The target is an OmpA-like domain from a gammaproteobacterial protein, and the binder is an antibody Fv. The site spans a helix face, neighbouring strands and a loop, and mixes hydrophobic side chains with glutamates. All structures and binding outcomes here are computed predictions, and none comes from an assay.

Target sequence: MGEYVLTPDADHQLDEIASTLVDEINNGAKSIIISGHTDIQSFVGVPPAESNQRNWELSQKRATSVAKALSKRGIPITRMITTGYGYSQPVAYGHSEVAWAKNRRVEIEVE

Starting heavy and light chains: VH: EVQLVESGGGLMRPGGSLKLSCAASGFRILVRYMSWVRQTPEKRLEWVAYIGLFPDQKYYADTEKGRFTISRDNAKNTLYLQLSSLKIEDTAMYYCVRRMTRLYGFYYWGQGTSVTVSS VL: DIKMTQSPSSMYASLGERVTFTCKASQDVNKQLSWFQQRPGKSPKTLIYRTSNLADGVPSRFSGSGSGQDYSLTISSLEYEDMGVYFCLQDAYAPLTFGGGTKLELK

This is the structural model for those sequences.
Amino acid sequence: MGEYVLTPDADHQLDEIASTLVDEINNGAKSIIISGHTDIQSFVGVPPAESNQRNWELSQKRATSVAKALSKRGIPITRMITTGYGYSQPVAYGHSEVAWAKNRRVEIEVE
Amino acid sequence: EVQLVESGGGLMRPGGSLKLSCAASGFRILVRYMSWVRQTPEKRLEWVAYIGLFPDQKYYADTEKGRFTISRDNAKNTLYLQLSSLKIEDTAMYYCVRRMTRLYGFYYWGQGTSVTVSS
Amino acid sequence: DIKMTQSPSSMYASLGERVTFTCKASQDVNKQLSWFQQRPGKSPKTLIYRTSNLADGVPSRFSGSGSGQDYSLTISSLEYEDMGVYFCLQDAYAPLTFGGGTKLELK
């Protein structure tokens, strides 16, 4: 609960993503933005303010973990910006594992 | 500039299948969240599906009930929507849409491709 | 699913008038509310995102406001080119849901 989970398919996808990002940088892209997200169920049973803070921290860790993985694949750290959003930007709603799994994610954007 | 050009629409009978394509230019779809949105003849907009960066980041609206599949070909920079078991209710203009990650709520829309299902 | 209600479904207005569109969500959407304009025969175009942020290239006569469940889009002085249908969208929670639209016709 609360950890970013990389599957074997996600590791392979990072190789392809890194290759594409290198091409984007070589073609003049300015920066790579890596955004982390959590589901709403994380840290239930703690005060709301503490839950928000912990979810933000987890989302930041997810973004940083992906940035580290991309750095190992040749993306300069100085070109990456990591941001955590906690659970404030869901892509799926509901109290099901399917919805929560979709929200436990990292997004990448190239500028 | 960002451009999204849809194709593959047409006239179909119920039960048929179509594969819609969206050719993207000005950006790489591999590192973007891409969606399909449709507009019914009554002009209502309905979100259909989206695909994210990782293989498990696919989501479908309940109305398709497992009949549609979103996919992409990164080499061709093209997004797909496979429509199967078509119903008259699937008649719509289908739009390819890109969501901006840092500007949540900001969307680039394609020109659309028309799908008509009639008996 | 979050239901988005737009009213009225259509309206008439004269050039230069102030026009306000409303959009009500069935629950709090935390200002994750966008507005789109669809001119006749064209695809939708983003006007406003996250309640009040004006998209690049959109004239300053457009503005958005709201919070919680209640949102509005305002055209401060209606121009001929503003004819079309205006849709709201919540993207706070999946499934993403649109309002039914408000058609704006000029006198």

Numbering runs sequentially along each chain, without an antibody numbering scheme. Each candidate is built on and compared with the parent, the best design so far. The first parent is the starting design, which has no reliable pose on the target.

## Candidate 1

In the model, heavy Q57N in CDR-H2 renders the binder less sticky toward the target. The substitution keeps the amide and shortens its reach. Neither version docks convincingly, so contacts cannot explain the result. The parent stays.

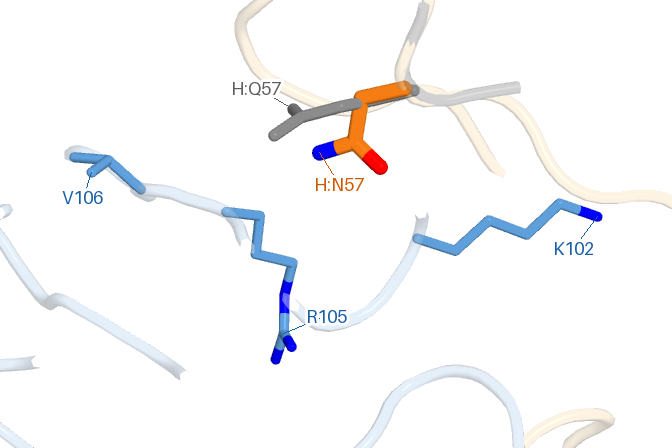
Heavy Q57N with target K102, R105 and V106, showing the old side chain in gray, the new one in orange and target residues in blue. Only one of the repeated predictions is pictured each time, with dashes for its possible hydrogen bonds; the text counts only contacts that most of the models share.

## Candidate 2

Binding under heavy F54T/light D91N is predicted to be impaired. CDR-H2 trades an aromatic ring for a small polar side chain, and CDR-L3 loses a negative charge. There is still no dependable pose, and the two effects cannot be separated. Both substitutions are dropped.

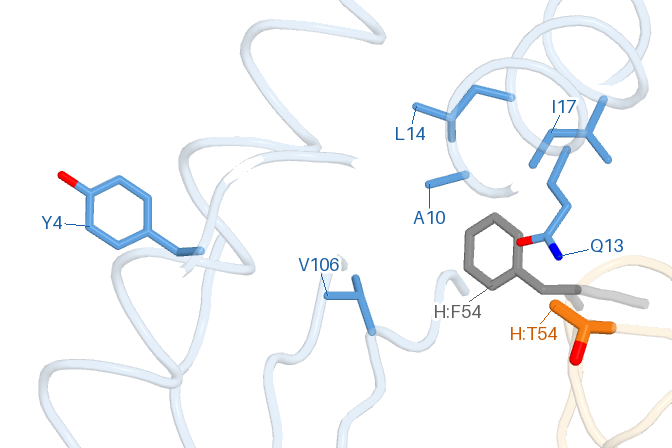
Heavy F54T with target A10, Q13, L14 and I17.

## Candidate 3

The prediction for heavy R102L, in CDR-H3, is that it binds the target worse. A hydrophobic side chain replaces a positive one, with no settled pose before or after to show why that matters. Heavy R102 remains.

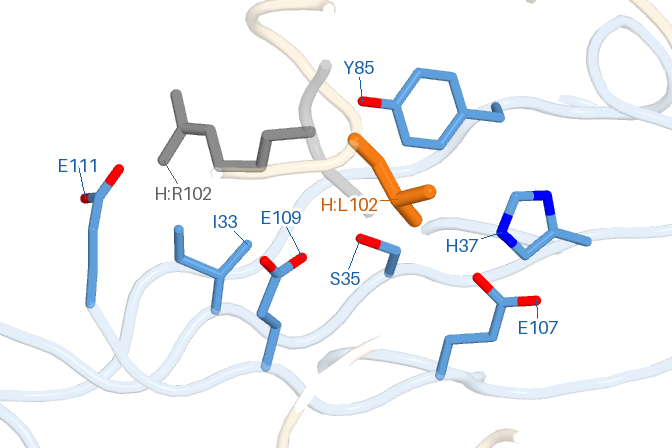
Heavy R102L with target Y85, E107, E109 and E111.

## Candidate 4

For heavy R102N, predicted binding deteriorates. The pose is again unresolved. Since neutral side chains fall short whether polar or hydrophobic, this CDR-H3 position may prefer a positive charge against the acidic site. The parent is unchanged.

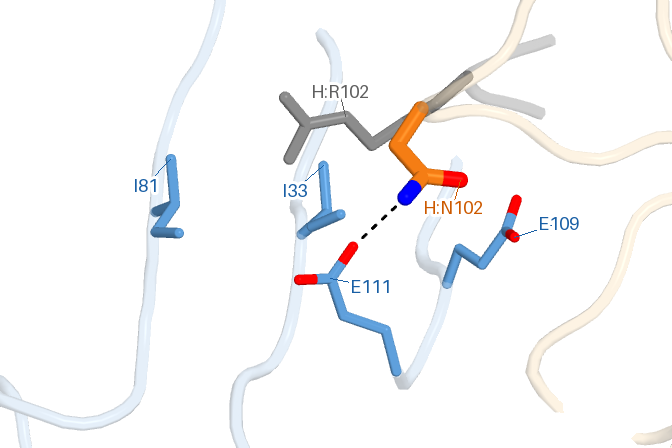
Heavy R102N with target I33, E109 and E111.

## Candidate 5

The heavy L103R/light Y93F variant is predicted to bind far more tightly than the parent. A defined pose now appears, in which heavy R103 in CDR-H3 forms a salt bridge with target E111. Light F93 in CDR-L3, now without a hydroxyl, only grazes target S88, P90 and Y93.

The charge pair is a plausible anchor, although this candidate cannot divide the credit between the substitutions. Both carry forward into the new parent.

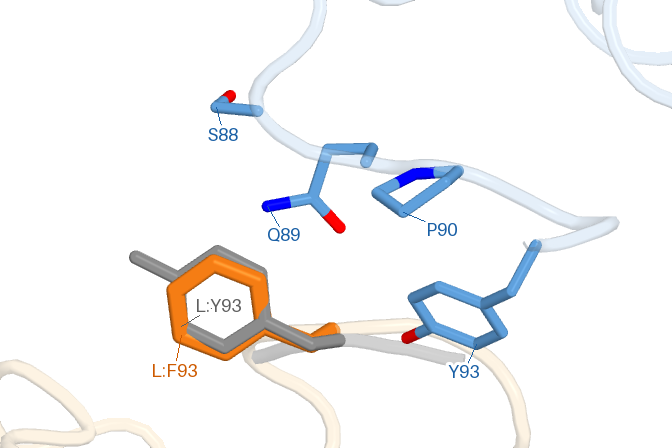
Light Y93F with target S88, Q89, P90 and Y93, with the old binder overlaid on the new pose.

## Candidate 6

Heavy F54L makes the modelled binder less sticky. In CDR-H2, the phenylalanine lies against target A10, Q13 and I17, whereas leucine reaches only Q13. The pose shifts: heavy R102 gains contact with target E111, but heavy L53 leaves target I17, and heavy R28 loses its packing and backbone hydrogen bond with target E24.

The broad ring seems to seat the binder on the helix in a way that a smaller hydrophobic group cannot. Heavy F54 stays.

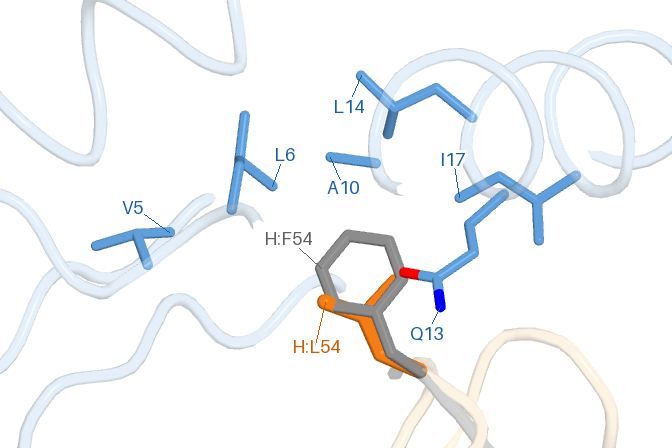
Heavy F54L with target A10, Q13, L14 and I17.

## Candidate 7

Predicted binding under heavy R102I/Y104W, both in CDR-H3, is severely impaired. In the parent, heavy R102 rests on target Y85 and Q89, hydrogen bonds to Q89 and forms a salt bridge with E107, though it lies near the like-charged target R105. Its backbone bonds to target E109, and heavy Y104 touches target E111.

The variant has no reliable pose. Isoleucine cannot supply the arginine's polar side-chain contacts, but the bulkier tryptophan may share the blame. Neither is kept.

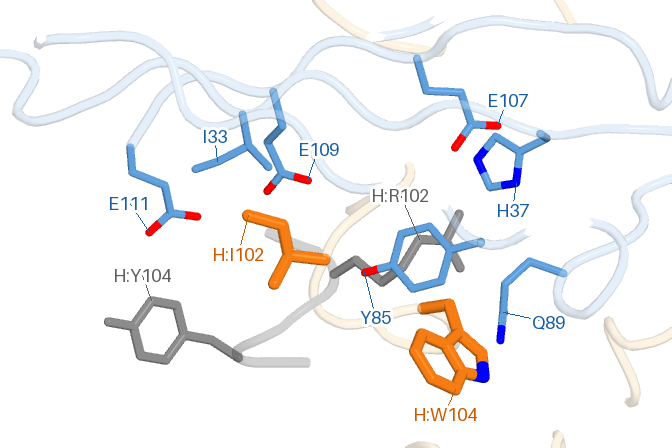
Heavy R102I/Y104W with target Y85, Q89, E107, E109 and E111.

## Candidate 8

For heavy L53Y/Y59A in CDR-H2, the computed result is much weaker binding. The parent's heavy L53 sits against target I17 and I108. Heavy Y59 lies on target V91 and K102 and hydrogen bonds to that lysine's backbone.

The variant no longer docks convincingly. Tyrosine may crowd the isoleucine patch, alanine may leave the other contact empty, or both. The parent stands.

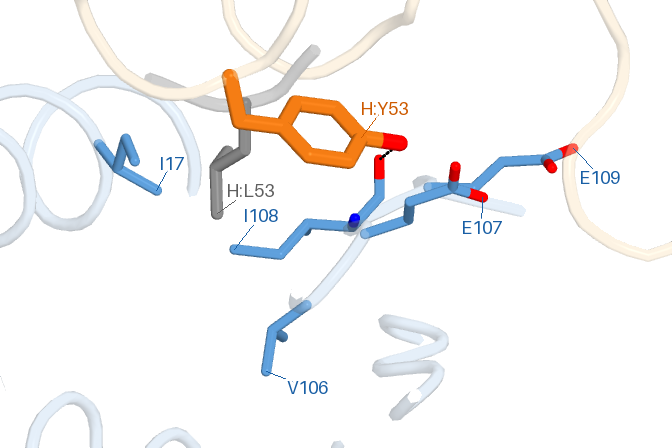
Heavy L53Y with target I17, V106 and I108.

## Candidate 9

For heavy D56N/R102K, predicted binding improves. Heavy position 56 in CDR-H2 has no lasting target contact as either residue. In CDR-H3, lysine keeps the backbone hydrogen bond to target E109 but gives up the arginine's contacts with target Y85, Q89 and E107. The close approach to target R105 also disappears.

Relief of that repulsion could help, as could removing an aspartate from a binder facing an acidic site. Neither effect is isolated, and the pair joins the parent.

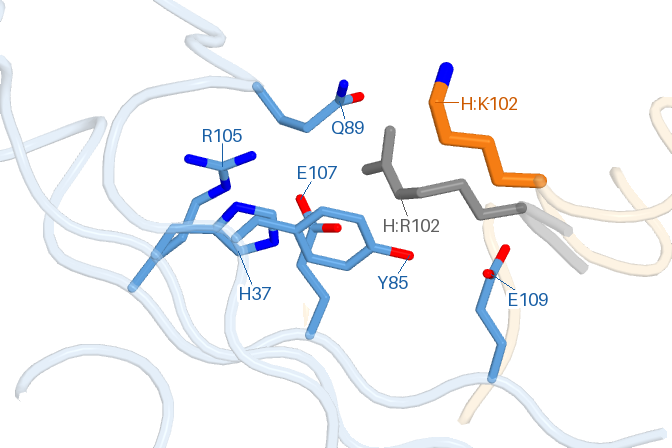
Heavy R102K with target Y85, Q89, R105, E107 and E109.

## Candidate 10

The heavy R103I variant is expected to bind far less tightly than the parent. This CDR-H3 position exchanges its salt bridge with target E111 for packing against target I33. Heavy T101 also reaches target I33, and heavy Y104 gains a hydrogen bond to target E111.

These additions apparently cannot replace the charge pair. As a lone substitution, this gives good evidence for the value of heavy R103, which is retained.

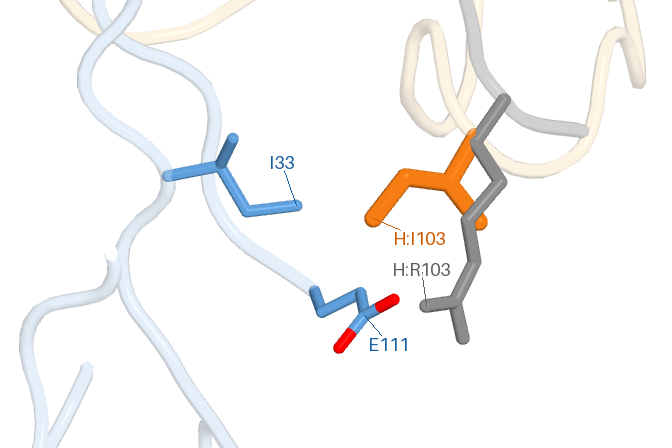
Heavy R103I with target I33 and E111.

## Candidate 11

In the model, heavy R28H/R32Y in CDR-H1 leaves the binder about as sticky as before. Heavy H28 preserves the packing on target T20 and E24 and the backbone hydrogen bond to E24. Heavy Y32 still touches target V110, and replaces the salt bridge to E24 with a hydrogen bond and packing. Elsewhere, heavy R99 loses its salt bridge to target E109.

Target E24 therefore seems to tolerate neutral partners that keep it covered and hydrogen bonded. With no clear gain, the parent stays.

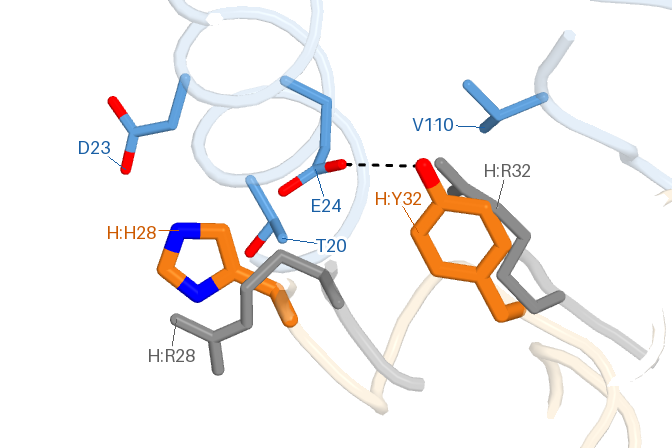
Heavy R28H/R32Y with target T20, E24 and V110.

## Candidate 12

Binding under heavy R28S is predicted to be greatly impaired. The parent's CDR-H1 arginine covers target T20 and E24 and bonds to E24 through its backbone, but with serine no trustworthy pose remains. Because histidine is tolerated in the previous pair, the likely problem is lost bulk more than lost charge. Heavy R28 is kept.

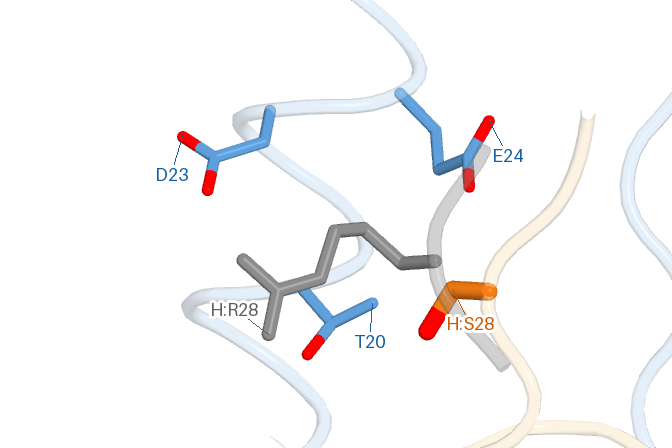
Heavy R28S with target T20, D23 and E24.

## Candidate 13

The prediction for heavy V53 in place of leucine, L53V, is that it binds better. Both side chains at this CDR-H2 position rest on target I17 and I108, so the contacts do not explain the gain. The shorter, beta-branched valine may fit the hydrophobic patch more comfortably. This candidate becomes the parent.

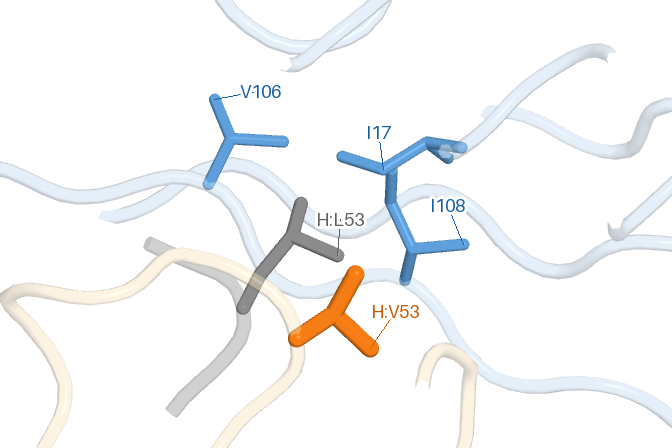
Heavy L53V with target I17, V106 and I108.

## Candidate 14

For heavy L30Q/R103I, computed binding deteriorates sharply. In CDR-H1, leucine packs against target E16 and T20, while glutamine stays on T20 and hydrogen bonds to it and to the E16 backbone. In CDR-H3, heavy I103 again trades the target E111 salt bridge for contact with target I33.

Heavy T101 loses its hydrogen bond to target E111 and picks up I33, heavy Y104 bonds to E111, and heavy K102 touches target Q89. Heavy R103I alone already causes a large predicted loss, so the glutamine's own effect is unknown. Both are discarded.

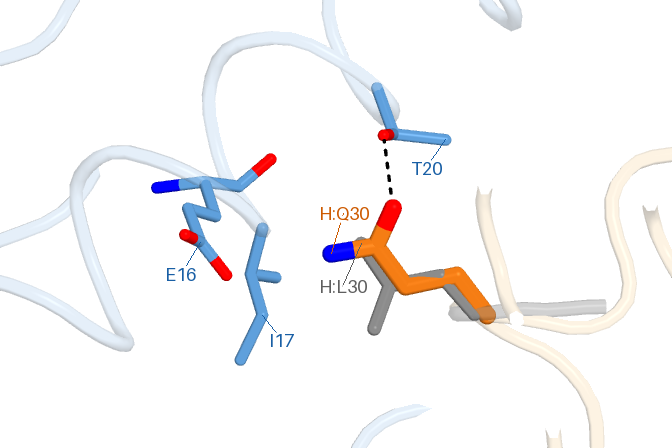
Heavy L30Q with target E16, I17 and T20.

## Candidate 15

The heavy F54L/Y104R variant is modelled to bind less tightly than the parent. In CDR-H2, heavy F54 now spans target L14, I17 and I108, of which leucine keeps only I108. Heavy L30 also loses target T20. In CDR-H3, heavy Y104 has no persistent contact, and arginine touches target E111 without forming a salt bridge.

The thinner hydrophobic packing echoes candidate 6, though heavy Y104R may also contribute. The parent is unchanged.

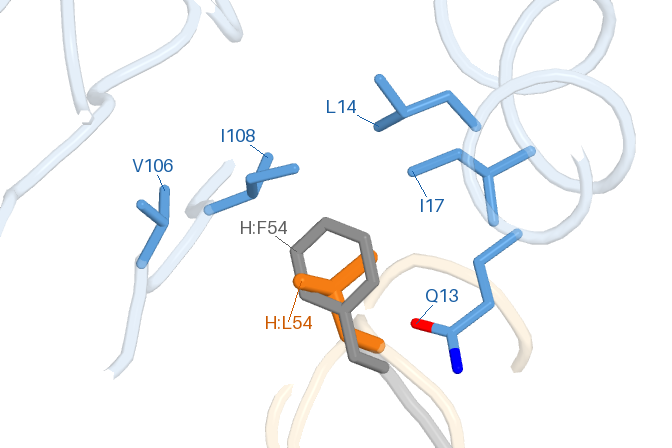
Heavy F54L with target L14, I17 and I108.

## Candidate 16

Heavy R28Y/light A94I renders the binder less sticky in the model. In CDR-H1, tyrosine keeps the packing on target T20 and E24 and adds D23, but the backbone hydrogen bond to E24 goes. In CDR-L3, light position 94 stays against target V91, while its backbone hydrogen bond moves from target Y93 to the V91 backbone.

Heavy F54 gains packing on target V106, and light F93 on target P90 and Y93. However, heavy R32 leaves target V110, heavy R99 loses its salt bridge to target E109, and heavy T101 loses its hydrogen bond to target E111. The polar losses may outweigh the extra packing, but neither substitution can be singled out. Both are dropped.

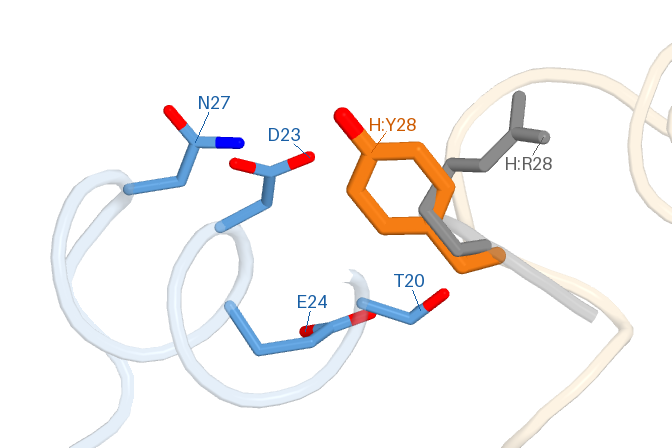
Heavy R28Y with target T20, D23 and E24.

## Overall best design

Candidate 13 is the best design, carrying heavy L53V/D56N/R102K/L103R and light Y93F. It is predicted to bind far better than the start, with moderate confidence in the modelled interface.

Final sequence: VH: EVQLVESGGGLMRPGGSLKLSCAASGFRILVRYMSWVRQTPEKRLEWVAYIGVFPNQKYYADTEKGRFTISRDNAKNTLYLQLSSLKIEDTAMYYCVRRMTKRYGFYYWGQGTSVTVSS VL: DIKMTQSPSSMYASLGERVTFTCKASQDVNKQLSWFQQRPGKSPKTLIYRTSNLADGVPSRFSGSGSGQDYSLTISSLEYEDMGVYFCLQDAFAPLTFGGGTKLELK

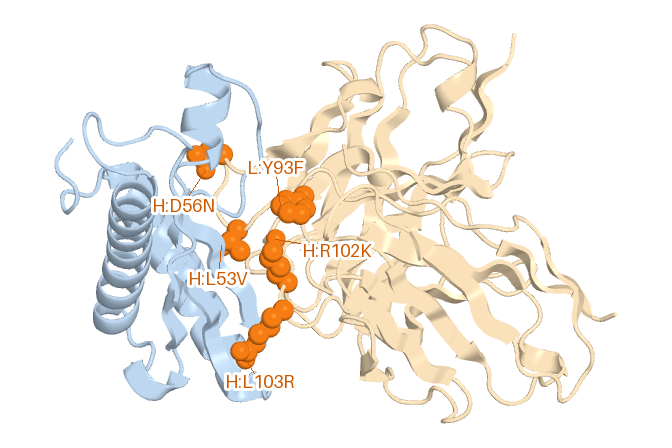
The final complex, with the target in pale blue, the binder in pale orange and side chains that differ from the start as orange spheres.

## What the target wants

The predictions favor positive CDR-H3 side chains along the target's acidic strand. Heavy R103, paired with target E111, has the clearest support. Heavy R99 pairs with target E109 and heavy T101 hydrogen bonds to E111, though neither is varied. At heavy 102, lysine or arginine is preferred, with lysine's advantage seen only alongside heavy D56N.

On the hydrophobic patch of target L14, I17 and I108, the predictions favor an aromatic ring at heavy 54 beside a compact valine at heavy 53. Near target T20 and E24, heavy 28 appears to need a sizeable side chain that preserves its backbone hydrogen bond, and heavy 32 a polar partner for E24. Heavy Y59 and light A94 cover target V91, but are changed only in paired substitutions.

The predictions argue against neutralizing heavy 102 or 103 and against shrinking heavy 54 or cutting heavy 28 down to serine. Extra packing is also a poor predicted trade when it costs the salt bridge to target E111.